The target is a type 11 methyltransferase from Stigmatella.

Target sequence: MLEEHALVCETNGHPVGARWGILDFSPPGSPHAFGPWVTRLYDTLLVRWHQPRLFGVSPRTLVEFHLRAMELARGGTILDVPCGSGIFSIGAAAQAGVRHYLGVDISLPMLQVARKRCTRYGLESTLARAELCALPLAAESVDVVICSLGLQFIERREAGLREMRRVLRPGGWLLGVAPALGLHPRYDQRHALRARKDFPVAPAELGAEFKLARLVLDEPLRTQGALVFWKAQAL

Starting minibinder sequence: DETEEFLRSFSQEELYNLLMEFAKNVEKSEYLSSFYSKKSLDRFYKALKKNKDDSDKLIKAFFDFGKSFGEKFK

Predicted complex (target, then binder):
Amino acid sequence: MLEEHALVCETNGHPVGARWGILDFSPPGSPHAFGPWVTRLYDTLLVRWHQPRLFGVSPRTLVEFHLRAMELARGGTILDVPCGSGIFSIGAAAQAGVRHYLGVDISLPMLQVARKRCTRYGLESTLARAELCALPLAAESVDVVICSLGLQFIERREAGLREMRRVLRPGGWLLGVAPALGLHPRYDQRHALRARKDFPVAPAELGAEFKLARLVLDEPLRTQGALVFWKAQAL
Amino acid sequence: DETEEFLRSFSQEELYNLLMEFAKNVEKSEYLSSFYSKKSLDRFYKALKKNKDDSDKLIKAFFDFGKSFGEKFK
């Protein structure tokens, strides 16, 4: 399982432990947030009310986007990073017949929820706690990467893009979604009030950023509300 | 749905304790509390305490609280 899905060799990313069926590659002393039961409730708030109202996105659009990514990974391996609780992705992966689902997130409680969801759907999966900019995966080991609402947490997007490109097989697909300023007043207002913690994408620059990471946009960028959706191919 | 099914898997006492813990964590979180008015959070606490012995009403209180997202920005 680990070697087949190219999880880290023993010299470059030793898991610090494994609990609840989750491999942990996080630095020692990383904070642990809420328990999995409380986290499960936050998951609901995010999907039902926060995302639609803050970003102006429908849950249906996010469901369809995830289904599209999983269809590209049918019979193959998908990396979902950050996977969170897998609320949009895990059911879609099972439905599409993904051979192996790799879920990576820094939040252990989210991964605990994702583990239970994988079990519920009978989805063949590996879950790991790790940083997006330091994926515990060998180069060219996955067919598809989905990065849903994760790039805005990385100040230096180029590092995250390079890591996701590194793990993709040539001709593999990177799909993702992230917020941008100037598209949706509610998101703009909220972002201005906080003044920290996320780094919206700049749609006009994304194509060039992808090209520098050896990724090529396969289609024009799409938007709904504040969210920008992309599909790129590994060179 | 998965959330309602999850909440119904608890006894009344467990559900009350979970929802009270959840409300306290929202209140403590600078990020989450910024989306809810003090009035919305107070309503949630009041509904939980009033309906401690009624799982259906406890679940309703959770969803009513979720619906109050952004109320203070209207």

All structures and binding outcomes described here are computed predictions, not measurements.

With the starting binder as the reference, what does Thr3Gln/Phe6Leu/Phe35Asp do?

It underperforms badly in silico. In the reference, binder Thr3 hydrogen-bonds to target Thr44, Phe6 lies against target Trp37, Arg40 and Leu41, and Phe35 rests on target Arg190. The variant cannot be placed reliably, so its contacts offer no explanation.

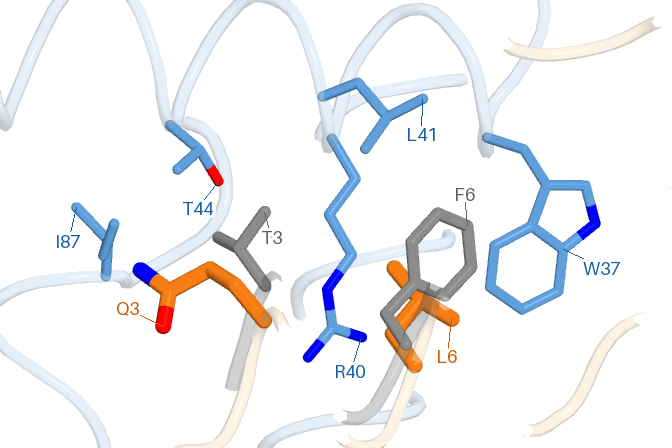
Phe6Leu and Thr3Gln near target Trp37, Arg40, Leu41 and Thr44, with old side chains gray, new ones orange and target residues blue. Here and below, any dashes link polar atoms that lie close in one sampled model; a bond that most other predictions lack is treated as absent in the text.

How does Leu19Pro/Phe35Gln/Gly66Phe fare?

The set is predicted to destabilize the complex greatly, and no dependable binding arrangement emerges. Binder Leu19 and Gly66 only graze the target in the reference. Proline may disrupt helix 2, and a ring at position 66 may crowd target Leu45 and Trp49, but neither effect is separated from the loss of Phe35.

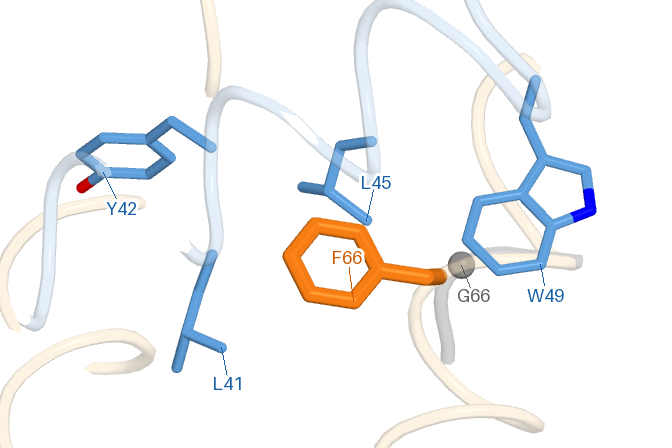
Gly66Phe laid onto the reference pose, near target Leu41, Tyr42, Leu45 and Trp49.

What follows from Phe6Leu/Tyr31Phe/Leu32Met?

This variant underperforms in silico. Binder Leu6 keeps target Trp37 and Arg40 but no longer reaches Leu41. In helix 3, Phe31 only brushes target Arg194, against which the tyrosine sits. Met32 adds target His50 to its contact with Tyr42, apparently without making up the difference.

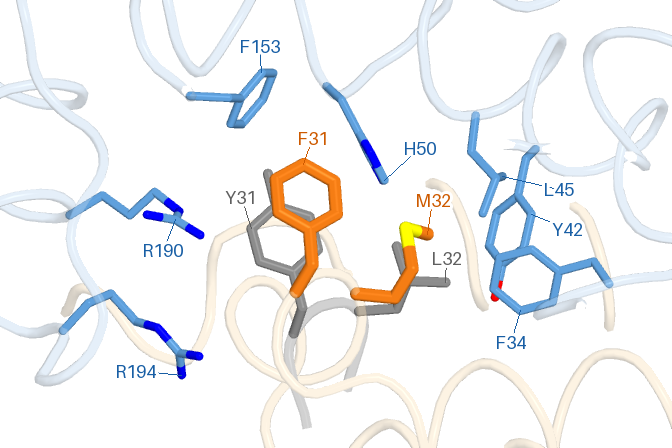
Tyr31Phe and Leu32Met near target Tyr42, His50, Arg190 and Arg194.

How does Leu18Phe/Phe69Trp compare with the reference?

It underperforms in silico by a wide margin. Binder Phe18 meets the same target residues as leucine: Trp37, Val38 and Leu41. Loop residue Trp69 gains target Leu45 and a hydrogen bond to His50, but stops packing against Trp49 and Arg53. Binder Phe10 also loses target Trp37, so the larger rings may be displacing their neighbours.

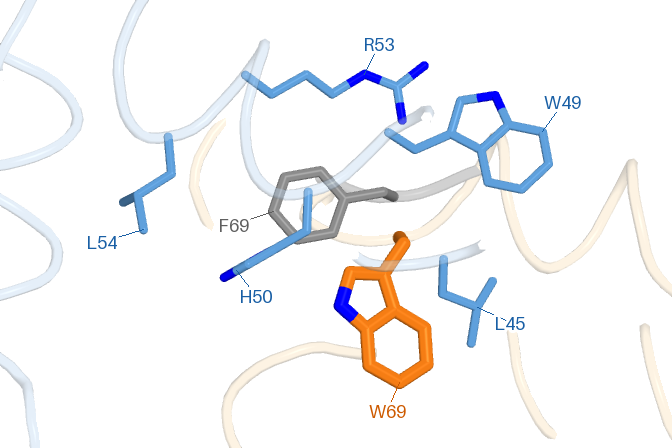
Phe69Trp near target Leu45, Trp49, His50 and Arg53.

What is the effect of Lys67Ala/Phe69Tyr?

The pair is predicted to stabilize the complex, and the variant becomes the reference. Binder Tyr69 preserves the ring's packing against target Trp49, His50 and Arg53 and adds a hydrogen bond to His50, while Ala67 keeps the lysine's contacts. Binder Tyr31 also takes over from Tyr36 in bonding to that histidine. The new hydroxyl plausibly helps, though neither replacement is tested alone.

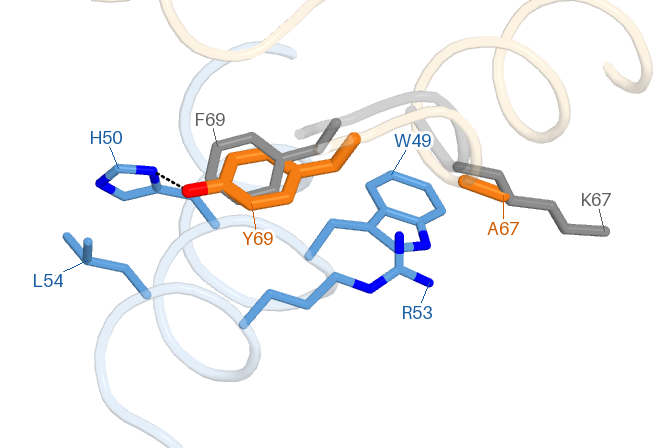
Phe69Tyr and Lys67Ala near target Trp49, His50 and Arg53.

What happens with Thr3Asp/Leu32Phe?

The variant outperforms the reference in silico, and both replacements are carried forward. In helix 1, Asp3 still hydrogen-bonds to target Thr44 and now forms salt bridges with target Arg40 and Arg48. In helix 3, Phe32 reaches target Leu46 as well as Tyr42. The gain could come from complementary charge, fuller hydrophobic packing or both.

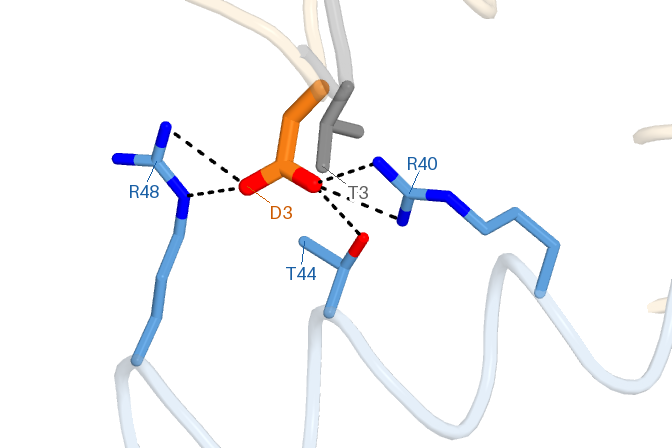
Thr3Asp near target Arg40, Thr44 and Arg48.

Where does Glu2Tyr/Tyr36Ile leave the design?

In silico, it underperforms. Binder position 2 trades its salt bridge with target Arg117 for packing against Arg40 and a hydrogen bond to Arg120. Loop residue Ile36 lacks the tyrosine's contact with target Leu45, and binder Glu5 loses its salt bridge to target Arg120. Poorer charge pairing may contribute.

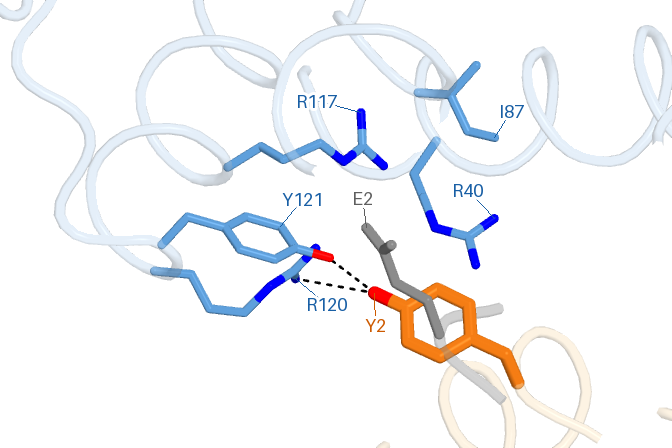
Glu2Tyr near target Arg40, Arg117, Arg120 and Tyr121.

How does the complex respond to Glu30Leu/Phe62Trp?

These replacements are predicted to destabilize it. Binder position 30 has little contact before or after. In helix 5, Trp62 keeps target Leu41 and Thr44 but exchanges Leu45 for Trp49, and binder Ala67 loses a backbone hydrogen bond with target Arg53. The indole may be too bulky for this site.

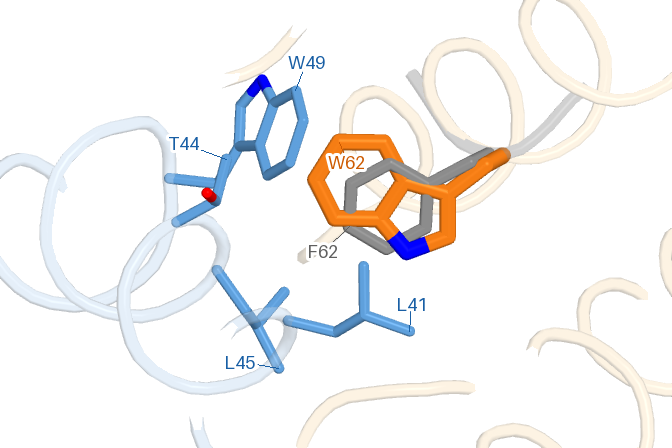
Phe62Trp near target Leu41, Thr44, Leu45 and Trp49.

What comes of Phe32Asn/Phe62Tyr/Tyr69Phe?

This round's design underperforms in silico. The small, polar Asn32 loses target Leu46 and scarcely meets Tyr42, while Phe69 retains only a backbone hydrogen bond with target Arg53. Binder Tyr62 gains a hydrogen bond to the backbone of target Leu41, but any benefit seems outweighed by those losses.

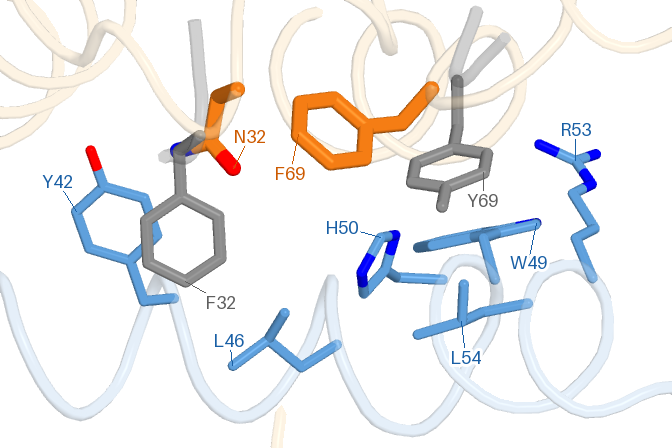
Tyr69Phe and Phe32Asn near target Tyr42, Leu46, Trp49, His50 and Arg53.

Does Glu2Lys/Phe22Ile/Phe35Val help or hurt?

The combination is predicted to destabilize the complex. Binder Lys2 gives up the salt bridge to target Arg117 and brings positive charge near several arginines. Ile22, in helix 2, loses target Leu45, and Val35 loses target His50 and most of its contact with Arg190. Both charge reversal and smaller side chains are plausible causes.

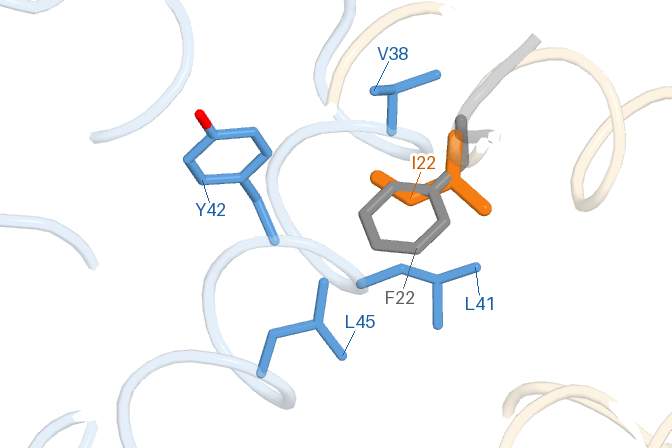
Phe22Ile near target Val38, Leu41, Tyr42 and Leu45.

How does Phe22Glu/Glu30Met/Ser34Thr perform?

It underperforms severely in silico. Binder Glu22 hydrogen-bonds to the backbone of target Tyr42, but the ring's packing against Tyr42 and Leu45 is gone, and a carboxylate probably suits this hydrophobic patch poorly. Thr34 lacks the serine's hydrogen bond to target Arg190, while Met30 stays peripheral.

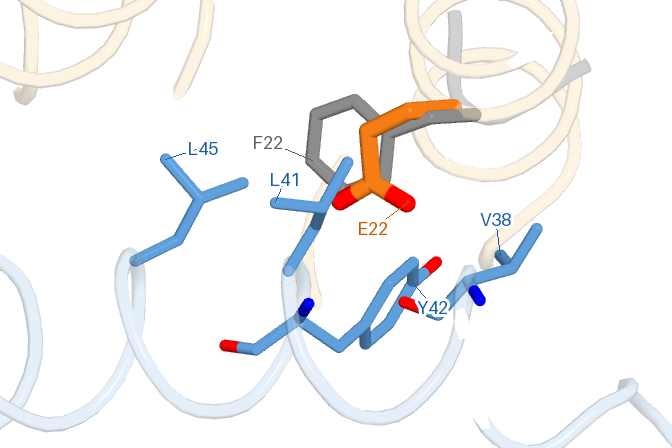
Phe22Glu near target Val38, Leu41, Tyr42 and Leu45.

What does Asp3Trp/Glu5Asp/Phe62Ile bring?

It is predicted to destabilize the complex sharply. The variant's position on the target is too uncertain to assign contacts. Tryptophan cannot reproduce Asp3's salt bridges with target Arg40 and Arg48, aspartate shortens the reach toward target Arg120, and isoleucine removes the ring covering target Leu41, Thr44 and Leu45. Any of these could matter.

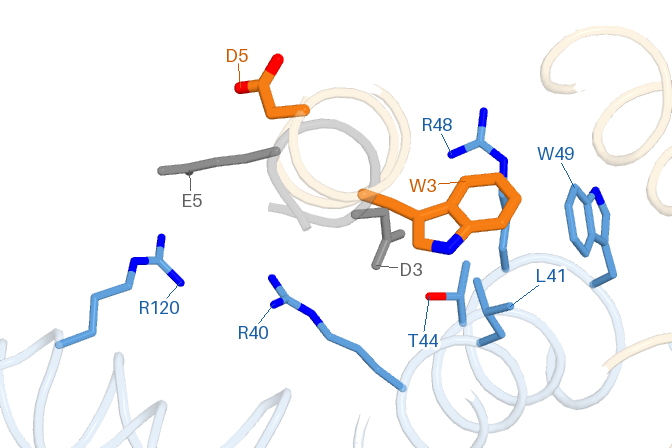
Asp3Trp and Glu5Asp near target Arg40, Thr44, Arg48 and Arg120.

What is the outcome of Phe6His/Leu18Met/Lys74Glu?

The variant greatly underperforms the reference in silico. Binder His6 keeps target Arg40 but loses Trp37 and Leu41, and Met18 loses target Val38. The salt bridges from binder Glu2 and Glu5 also vanish, suggesting that helix 1 sits less securely. Position 74 has almost no contact in either form.

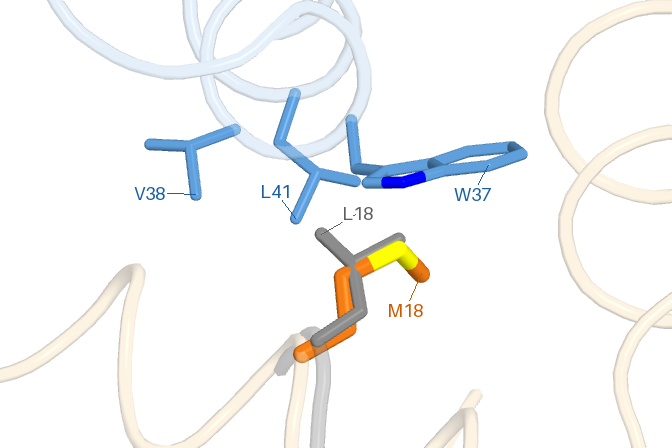
Leu18Met near target Trp37, Val38 and Leu41.

How does Leu7Lys/Tyr31Ser turn out?

The pair is predicted to destabilize the complex strongly, leaving no trustworthy model of the bound variant. In the reference, binder Tyr31 hydrogen-bonds to target His50 and lies against His50 and Arg194, a span serine is probably too short to cover. Lys7 may also put an unwelcome charge near target Leu41.

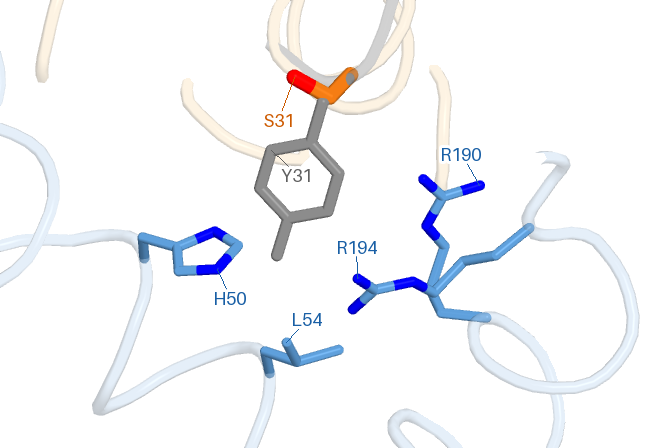
Tyr31Ser laid onto the reference pose, near target His50, Arg190 and Arg194.

What about Glu5Asp/Phe62Val?

This design underperforms in silico. Binder Asp5 fails to keep the salt bridge with target Arg120, and Val62 loses the packing against target Leu41, Thr44 and Leu45. Since the charge of one and the hydrophobicity of the other are preserved, insufficient reach is a likely explanation.

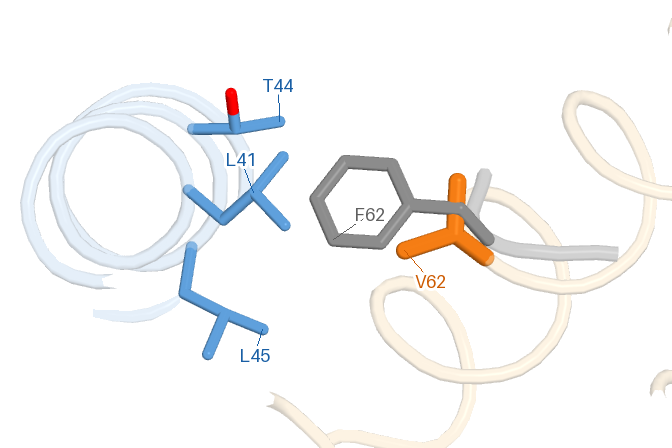
Phe62Val near target Leu41, Thr44 and Leu45.

What results from Asn25Gly/Tyr31Phe/Phe62Tyr?

The variant outperforms the reference in silico and takes its place. Binder Tyr62 keeps the ring's packing and adds a hydrogen bond to the backbone of target Leu41. Phe31 loses target Arg194 and the hydrogen bond to His50, but sits against Leu46 and His50. Gly25 surrenders nearly all of the asparagine's contact with target Phe34, Val38 and Tyr42. Tyr31Phe and Phe62Tyr each appear in an earlier losing round, so their value may depend on, or be masked by, the accompanying residues.

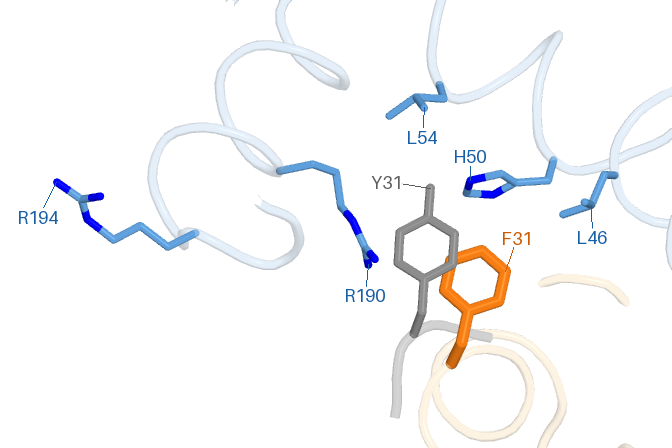
Tyr31Phe near target Leu46, His50, Arg190 and Arg194.

How does Leu18Phe/Phe22Tyr/Tyr62Phe measure up?

It is predicted to destabilize the complex greatly. Binder Phe62 loses both the hydrogen bond to target Leu41 and the contact with Leu45. Tyr22 also loses target Leu45, while gaining a backbone hydrogen bond with Tyr42. Thinner coverage of Leu45 may be part of the cost. Phe18 again keeps the leucine's partners, so its contacts do not reveal its role.

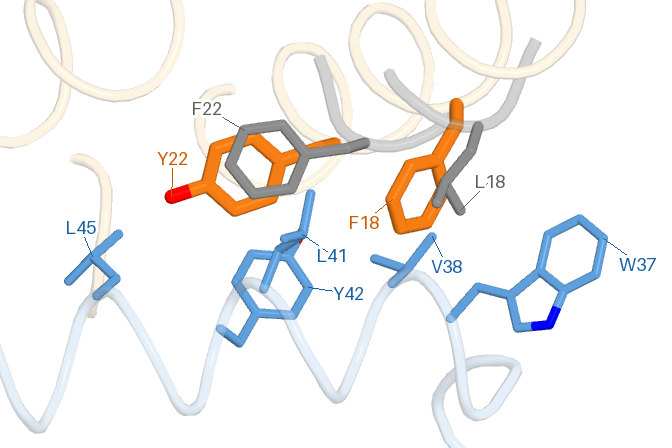
Phe22Tyr and Leu18Phe near target Trp37, Val38, Leu41, Tyr42 and Leu45.

The best design overall carries Thr3Asp/Asn25Gly/Tyr31Phe/Leu32Phe/Phe62Tyr/Lys67Ala/Phe69Tyr. It far outperforms the starting binder in silico, and its interface is predicted with confidence.

Its sequence: DEDEEFLRSFSQEELYNLLMEFAKGVEKSEFFSSFYSKKSLDRFYKALKKNKDDSDKLIKAYFDFGASYGEKFK

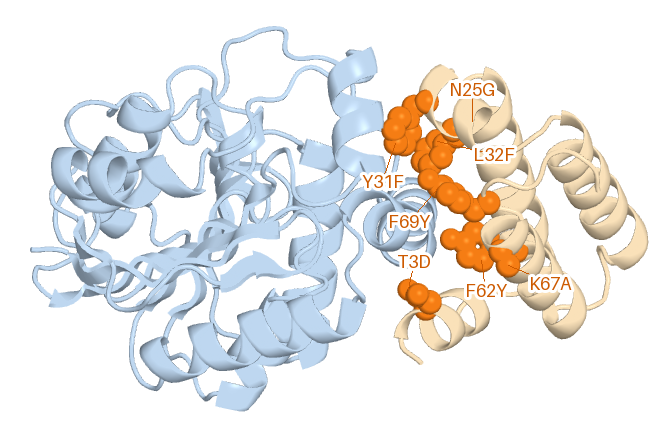
The whole final complex, with the target pale blue, the binder pale orange and side chains that differ from the start as orange spheres.

The predictions favor a binder that covers the target's helical surface from Trp37 to Arg53 with hydrophobic, largely aromatic side chains and meets the nearby arginines with acids. Because every round combines replacements, the preferences at single positions are inferences.

At the binder's N-terminus, the favored design has Asp1, Glu2, Asp3 and Glu5, which between them pair with target Arg40, Arg48, Arg117 and Arg120. Binder Phe6, Leu7, Phe10, Leu18 and Phe22 cover the patch around target Trp37 and Leu41, while Phe31, Phe32, Phe35 and Tyr36 extend the packing across target Tyr42, Leu45, Leu46, His50 and Arg190. Tyrosine appears to suit binder positions 62 and 69, where it combines ring packing with hydrogen bonds to the target's Leu41 backbone and His50, respectively. Binder Phe63 and Ala67 lie against target Trp49.

The predictions disfavor designs that remove or shorten the N-terminal acids, put charged or small polar groups on the hydrophobic face, or shrink the rings at binder positions 6, 22, 31, 32, 35 and 62. Extra bulk is no general remedy, since tryptophan at 62 or 69, phenylalanine at 18 or 66 and tyrosine at 22 occur only in designs that underperform in silico.